The target is a HAD family hydrolase from Bacillales.

Target sequence: MAINAIFFDLDDTLHDHLYPFSKAFKDSFPALSQQMDVESLYKKFRDFSDLLWKKYSNQELTLEELRIARIVMALEYFQKGITNEQASEFQAQYELNLDQLQLFADVPELINALKAMGKLVGIITNGPVQHQSNKIHSLDLTSYVSRDHIFISDEVGVAKPNKQIFHHVAKQVNMLPSEMLYIGDSWPNDVVAPMEAGWKAIWYNHRKRLPDTPHKPLEVINDLLSIIDIVDKEK

Starting nanobody, numbered sequentially along its chain: QLQLVESGGGLVQAGGSMRLSCAASGFTSDDVLGWHRQAPGKQRELVAKIYKEKTRYDDSVKGRFTISRDNTKNTVYLQMNSLKVEDTAVYYCAASVSTLGGADRYWGQGTQVTVSS

Co-folded model of the target and the binder:
């Protein structure tokens, strides 16, 4: 069955979600950045952010306390100590970086090549409408992808990993699930869910994570441009 | 209610100075505030931003423009000195509010700055 539409996740698939963090860490702690795997640190930073967010939401700590604590706790997990002043300096750099979004370098070439092959190209992304729309605008993604083919979960009313979002999208573009390819970095959201909706999936595993189910995507890649050859072969 | 309202734009001679103000209602000291500009036919570009006391500037304005913030008035300022004709643009106040997955961006309506030769 030919692939006629290719849909992408946004965050950490079309742009480097790690970059604002990795730049702030390198700038604030150049010696530590040479000694540590920044991706592993970022995973712990996110884990502690999620943990502390529950406490912040329950008014058990302030936003400033959360922002200081998450980087301190992440570094402590790796047996590194920093002061609250050092954490505050890091946080300021991180906040200043958060609006510096850029597409992965290969994304414009990839999308243009898929469109030149006659494929419909779109985006499915979880999040609030305003937040995800701002990212799409900042990345200039509407130059490459029609707004009619951009689906934001809060606008749709259902989110990944609920397979209903994939059923909705296939219906909106008037295609069968067997014609649909999904590409993303999250195993449960971008591989398992679309496959269980009858789509084909490619796992963009540039972060070298492990799958947590026995599902078999069409391919596992770490180079976006390889999608062009994969789609061409699936004729 | 989150709102950004610019003031202070207008016509100025090259070499002159101008100060823009932005009332940042509903934003706090934990938010990034800043200024962007859009010249006719061009993309909107960063001018300057501030988080607490930390500032960043686009290279084209560094040394000429100064961003500052008054948390008691909930206002962010852009002091523009040594203005050039190429600084002519609509200037937008901007804010970034950090979320779990990144940041939400908010914009003002913009104020026109015209630098005459």
């Amino acid at each position: 069955m030919a692939i006629n539409a290719i849909f992408f996740d946004l965050d950490d698939t079309l742009h480097d979600h790690l970059y604002p963090f990795s730049k702030a860490f390198k700038d604030s702690f150049p010696a530590l950045s040479q000694q540590m795997d920044v991706e592993s640190l970022y995973k712990k930073f996110r884990d502690f952010s999620d943990l502390l967010w529950k406490k912040y939401s329950n008014q058990e700590l302030t936003l400033e306390e959360l922002r200081i604590a998450r980087i301190v706790m992440a570094l402590e997990y790796f047996q590194k100590g920093i002061t609250n002043e050092q954490a505050s300096e890091f946080q300021a750099q991180y906040e200043l970086n958060l609006d510096q979004l850029q597409l992965f370098a290969d994304v414009p070439e990839l999308i243009n090549a898929l469109k030149a092959m006659g494929k419909l190209v779109g985006i499915i992304t979880n999040g609030p409408v305003q937040h995800q729309s701002n990212k799409i605008h900042s990345l200039d993604l509407t130059s490459y992808v029609s707004r009619d083919h951009i689906f934001i979960s809060d606008e749709v009313g259902v989110a990944k990993p609920n397979k209903q979002i994939f059923h909705h999208v296939a219906k909106q573009v008037n295609m069968l699930p067997s014609e649909m390819l999904y590409i993303g970095d999250s195993w449960p959201n971008d591989v398992v869910a679309p496959m269980e909706a009858g789509w084909k999936a490619i796992w963009y595993n540039h972060r070298k994570r492990l799958p947590d189910t026995p599902h078999k995507p069409l391919e596992v890649i770490n180079d976006l441009l390889s999608i062009i050859d994969i789609v061409d072969k699936e004729k | 209610q989150l709102q950004l309202v610019e003031s202070g734009g207008g016509l100025v001679q090259a070499g002159g100075s101008m100060r823009l103000s932005c009332a940042a209602s509903g934003f706090t000291s934990d938010d990034v505030l800043g200024w962007h500009r859009q010249a006719p036919g061009k993309q909107r570009e960063l001018v300057a931003k501030i988080y607490k006391e930390k500032t960043r500037y686009d290279d084209s304005v560094k040394g000429r423009f100064t961003i500052s913030r008054d948390n008691t008035k909930n206002t962010v300022y852009l002091q523009m000195n040594s203005l050039k004709v190429e600084d002519t643009a609509v200037y937008y106040c901007a804010a970034s509010v950090s979320t779990l997955g990144g940041a939400d961006r908010y914009w003002g309506q913009g104020t026109q700055v015209t630098v005459s030769s």

All structures and binding effects here are predicted by computation, not measured.

## Position 101

What does changing the binder's G to Y at position 101 do?

It gives a predicted gain and becomes the reference, the best design so far and the basis for further edits. Glycine only grazes the target, whereas tyrosine lies against target R46 and D50 and hydrogen-bonds to both, probably filling unused space.

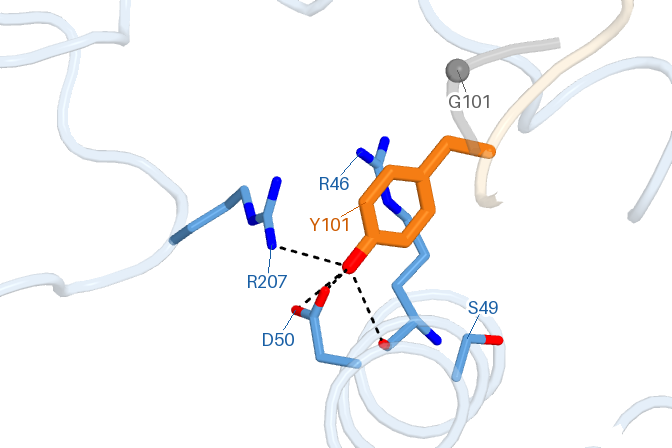
G (gray) to Y (orange) at position 101, with target R46 and D50 in blue. Throughout, dashed lines are the polar contacts of just the one model drawn; a bond that most other predictions lack is treated as absent in the text.

## Positions 32, 100 and 104

How do V to L at position 32, L to E at 100 and D to L at 104 fare together?

They bring a large predicted loss. In the reference, binder V32 contacts target E95, and binder L100 rests against target S49 and W53. The variant cannot be placed reliably, so contacts cannot identify the cause.

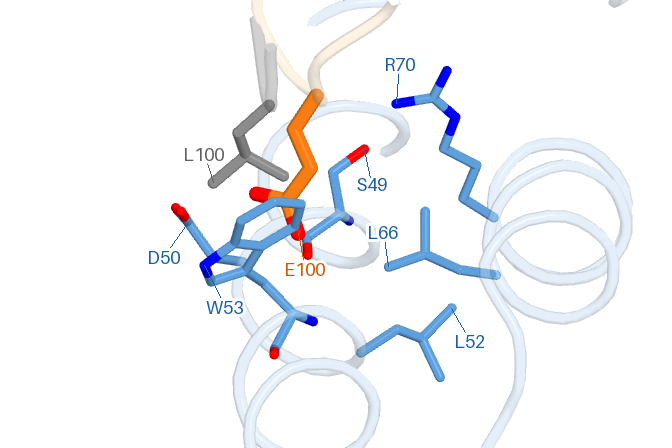
L to E at position 100, overlaid on the reference pose near target S49 and W53.

## Positions 51, 56 and 102

What about Y to R at position 51, R to S at 56 and G to A at 102?

The combination is predicted to be very harmful and yields no dependable pose. Binder Y51 and R56 both contact target L96 in the reference, so replacing them may loosen the hold on that helix.

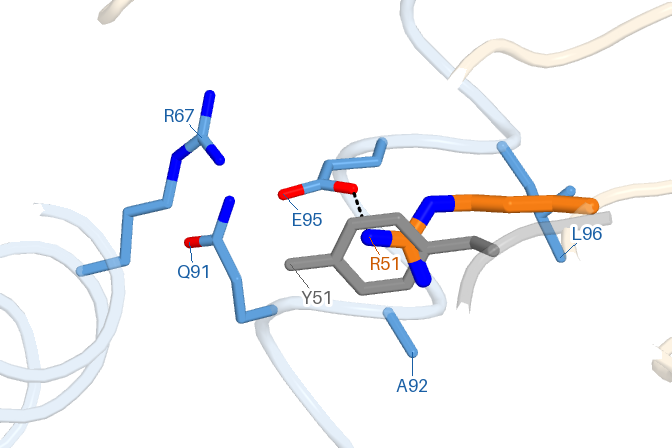
Y to R at position 51, with target A92, E95 and L96.

## Position 49

Does K to N at position 49 matter?

Yes, it is a predicted loss. Asparagine keeps the contacts with target L96, but the salt bridge to target D99 becomes a hydrogen bond. Despite new contacts elsewhere, binder D30 also loses its backbone bond to target R67. Either change could contribute.

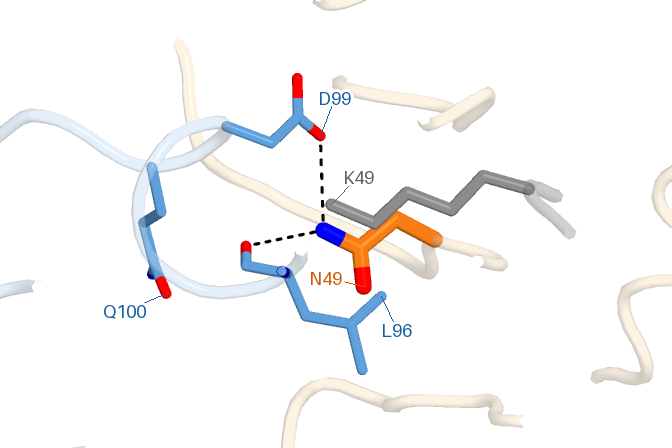
K to N at position 49, beside target L96 and D99.

## Position 56

What follows from R to L at position 56?

This edit is predicted to be harmful. Arginine lies against target L96 and hydrogen-bonds to target Q93 and N97. Leucine hardly reaches this surface, suggesting that length and a polar tip matter here.

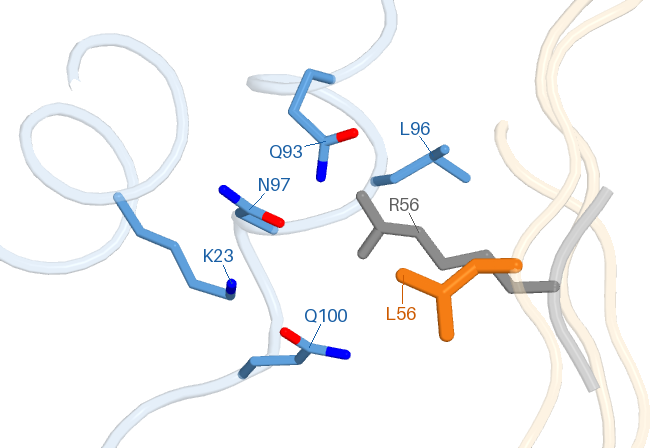
R to L at position 56, near target Q93, L96 and N97.

## Positions 98, 103 and 105

What comes of S to E at position 98, A to S at 103 and R to N at 105?

A predicted gain makes this variant the reference. Binder E98 replaces serine's hydrogen bonds with salt bridges to target R67 and R70. These may outweigh its closeness to the acidic target E95 and the lost bridge from binder R105 to target D99, though no edit is tested alone.

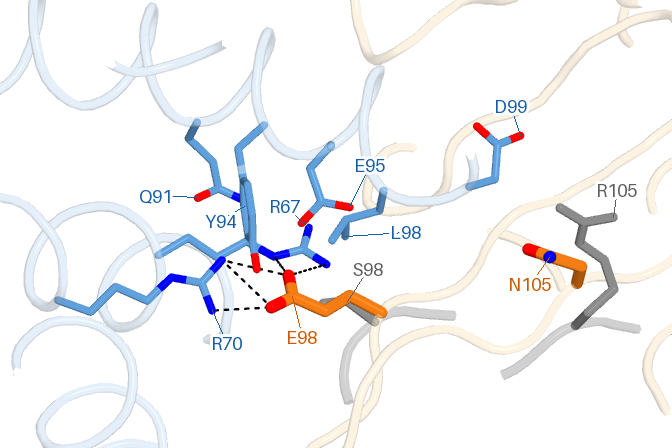
S to E at position 98 and R to N at 105, with target R67, R70 and D99.

## Positions 56 and 98

How does R to W at position 56 combine with E to Q at 98?

The predicted loss is large, and the pose is uncertain. Glutamine lacks the charge that pairs with target R67 and R70, while bulky tryptophan probably cannot reproduce arginine's hydrogen bonds.

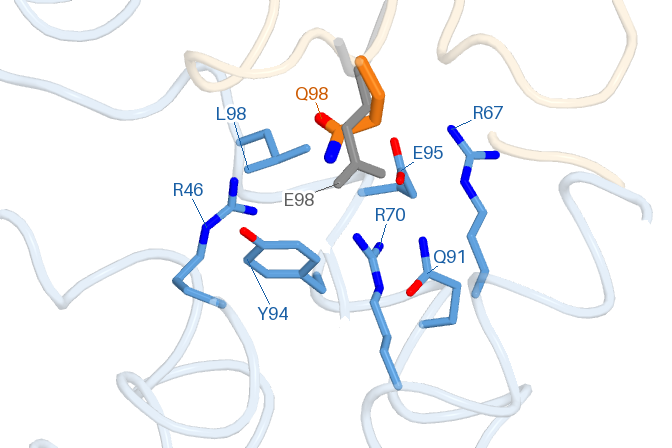
E to Q at position 98, overlaid on the reference pose near target R67 and R70.

## Position 101 again

What happens with Y to I at position 101?

Predicted binding is essentially unchanged, and tyrosine stays. In the current reference it sits against target P128 and H131, whereas isoleucine merely brushes target H17 and R46. Those tyrosine contacts therefore seem dispensable.

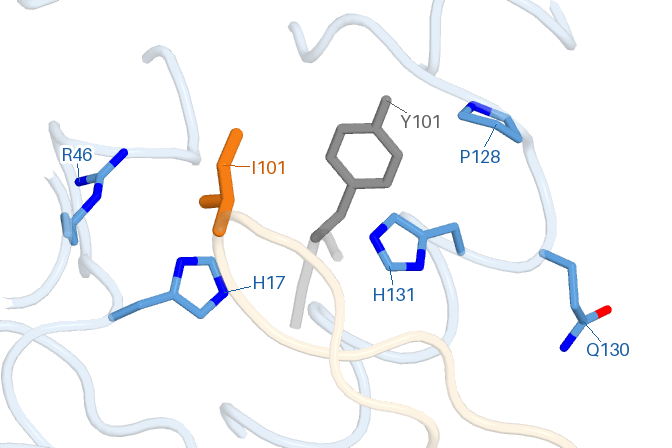
Y to I at position 101, among target H17, R46, P128 and H131.

## Positions 49 and 51

What if K to N at position 49 accompanies Y to F at 51?

The pair is predicted to be helpful and enters the reference. Phenylalanine loses tyrosine's hydrogen bond to target R67 but still covers target A92, E95 and L96. Binder N49 and H36 both hydrogen-bond to target D99. Since the position 49 edit alone is a predicted loss earlier, its effect may depend on its surroundings.

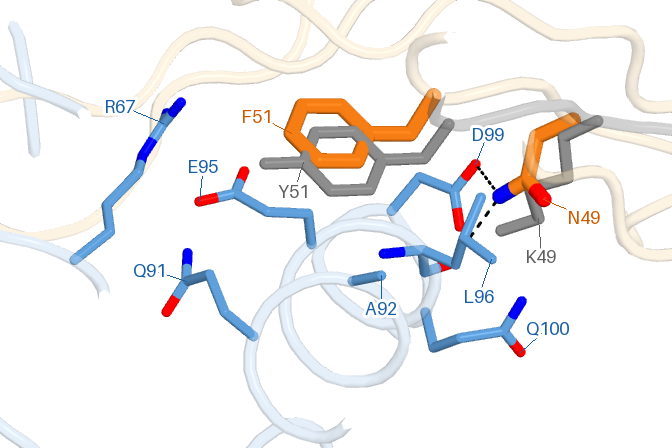
K to N at position 49 and Y to F at 51, along target A92, L96 and D99.

## Positions 49, 51 and 99

Where do N to K at position 49, F to Y at 51 and T to G at 99 lead?

They lead to a large predicted loss. Positions 49 and 51 regain their earlier contacts, and binder H36 loses target D99. Binder residue 99 only skims target W53 either way; glycine might loosen the loop, but contacts do not show this.

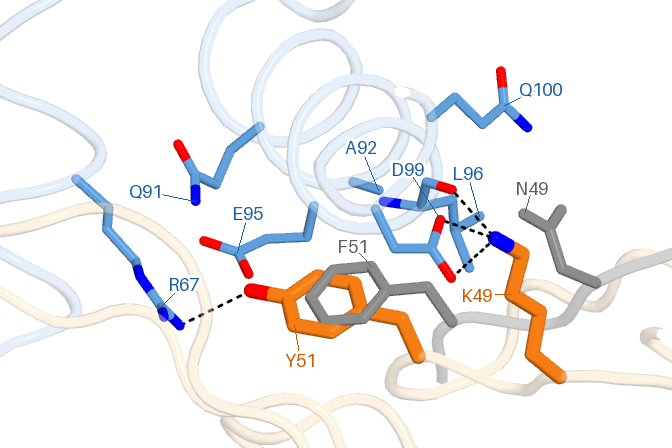
N to K at position 49 and F to Y at 51, with target R67, L96 and D99.

## Position 54

Does K to Y at position 54 make a difference?

Hardly: it is predicted to be harmless, and the reference keeps lysine. A salt bridge to target E89 gives way to contact with target A92, apparently an even trade.

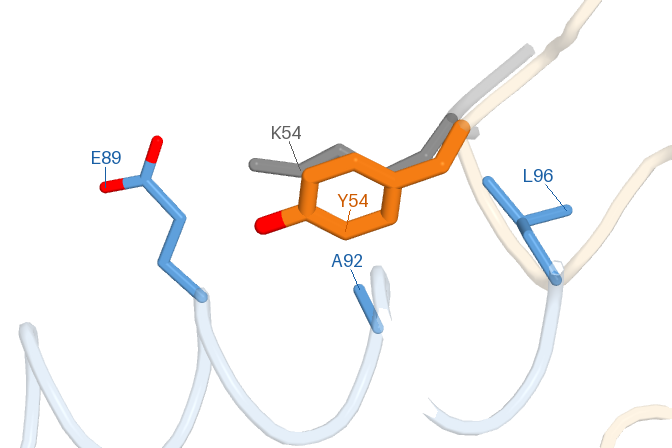
K to Y at position 54, near target E89 and A92.

## Positions 56, 98 and 105

What results from R to E at position 56, E to L at 98 and N to R at 105?

This variant is predicted to be very harmful and has no trustworthy pose. Plausibly, leucine forfeits the salt bridges to target R67 and R70, and glutamate poorly replaces arginine beside target L96 and N97.

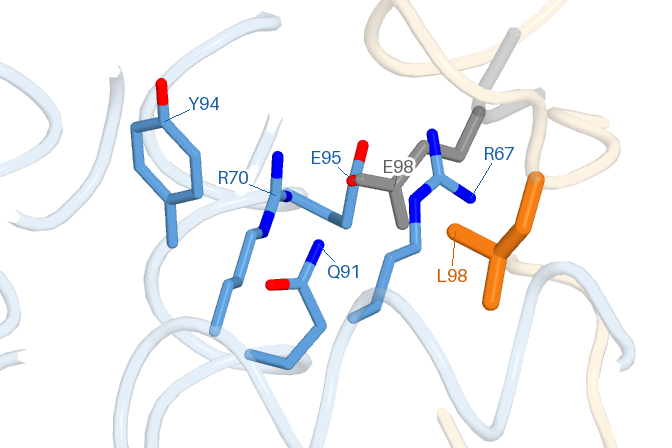
E to L at position 98, with target R67 and R70.

## Positions 51 and 105

How about F to R at position 51 with N to F at 105?

A large predicted loss follows. Binder F105 adds contacts around target L98 and S138, but binder R51 gives up target A92 and L96 and brings positive charge near target R67. Repulsion and lost packing may outweigh the additions.

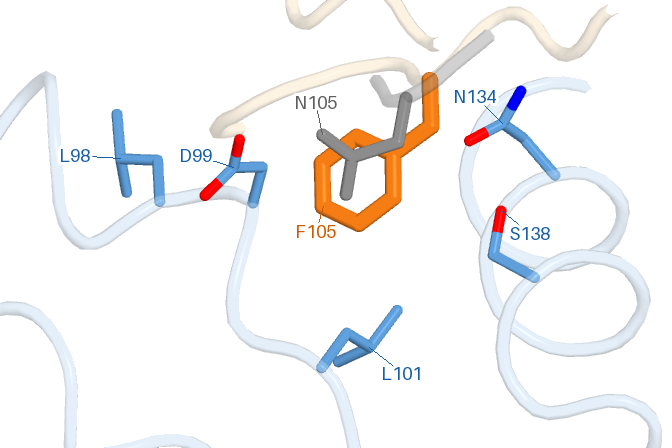
N to F at position 105, among target L98, D99 and S138.

## Positions 99, 101 and 105

What do T to Q at position 99, Y to F at 101 and N to R at 105 do?

Together they are predicted to be very harmful. Binder residue 101 largely withdraws from target P128 and H131, while binder R105 forms a salt bridge with target D99. Isoleucine at 101 sheds the same contacts without predicted harm, so the loss remains poorly explained.

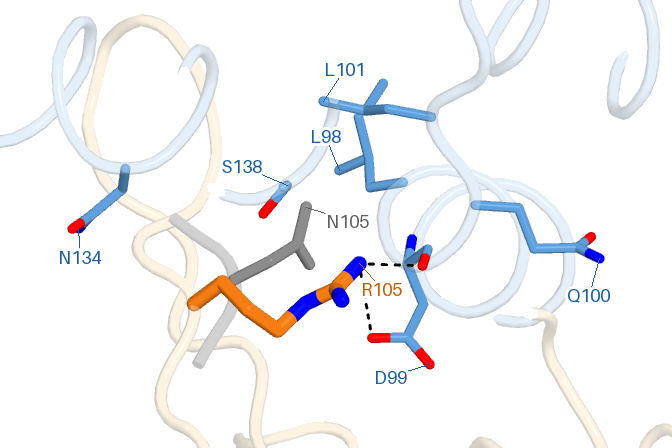
N to R at position 105, near target D99 and N134.

## The resulting design

Which design comes out best?

It is the reference carrying N49, F51, E98, Y101, S103 and N105, a large predicted gain over the start with a confidently modelled interface.

Final sequence: QLQLVESGGGLVQAGGSMRLSCAASGFTSDDVLGWHRQAPGKQRELVANIFKEKTRYDDSVKGRFTISRDNTKNTVYLQMNSLKVEDTAVYYCAASVETLYGSDNYWGQGTQVTVSS

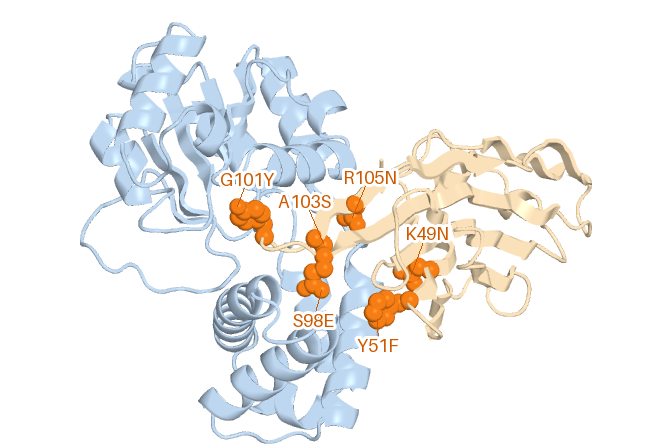
The final complex, with the target pale blue, the binder pale orange and side chains that differ from the start as orange spheres.

What does this target want from a binder?

The predictions favor an aromatic ring at binder position 51 against target A92, E95 and L96, and a long hydrogen-bonding arginine at 56 beside target N97. They also favor an acidic side chain at binder position 98 facing target R67 and R70, although the evidence for 51 and 98 comes from combined edits. Polar binder residues H36 and N49 meet target D99 in the best model. Binder position 101 does better with tyrosine than glycine and tolerates isoleucine, while 54 accepts lysine or tyrosine.

The predictions argue against replacing binder R56, putting positive charge at 51 or removing the negative charge at 98.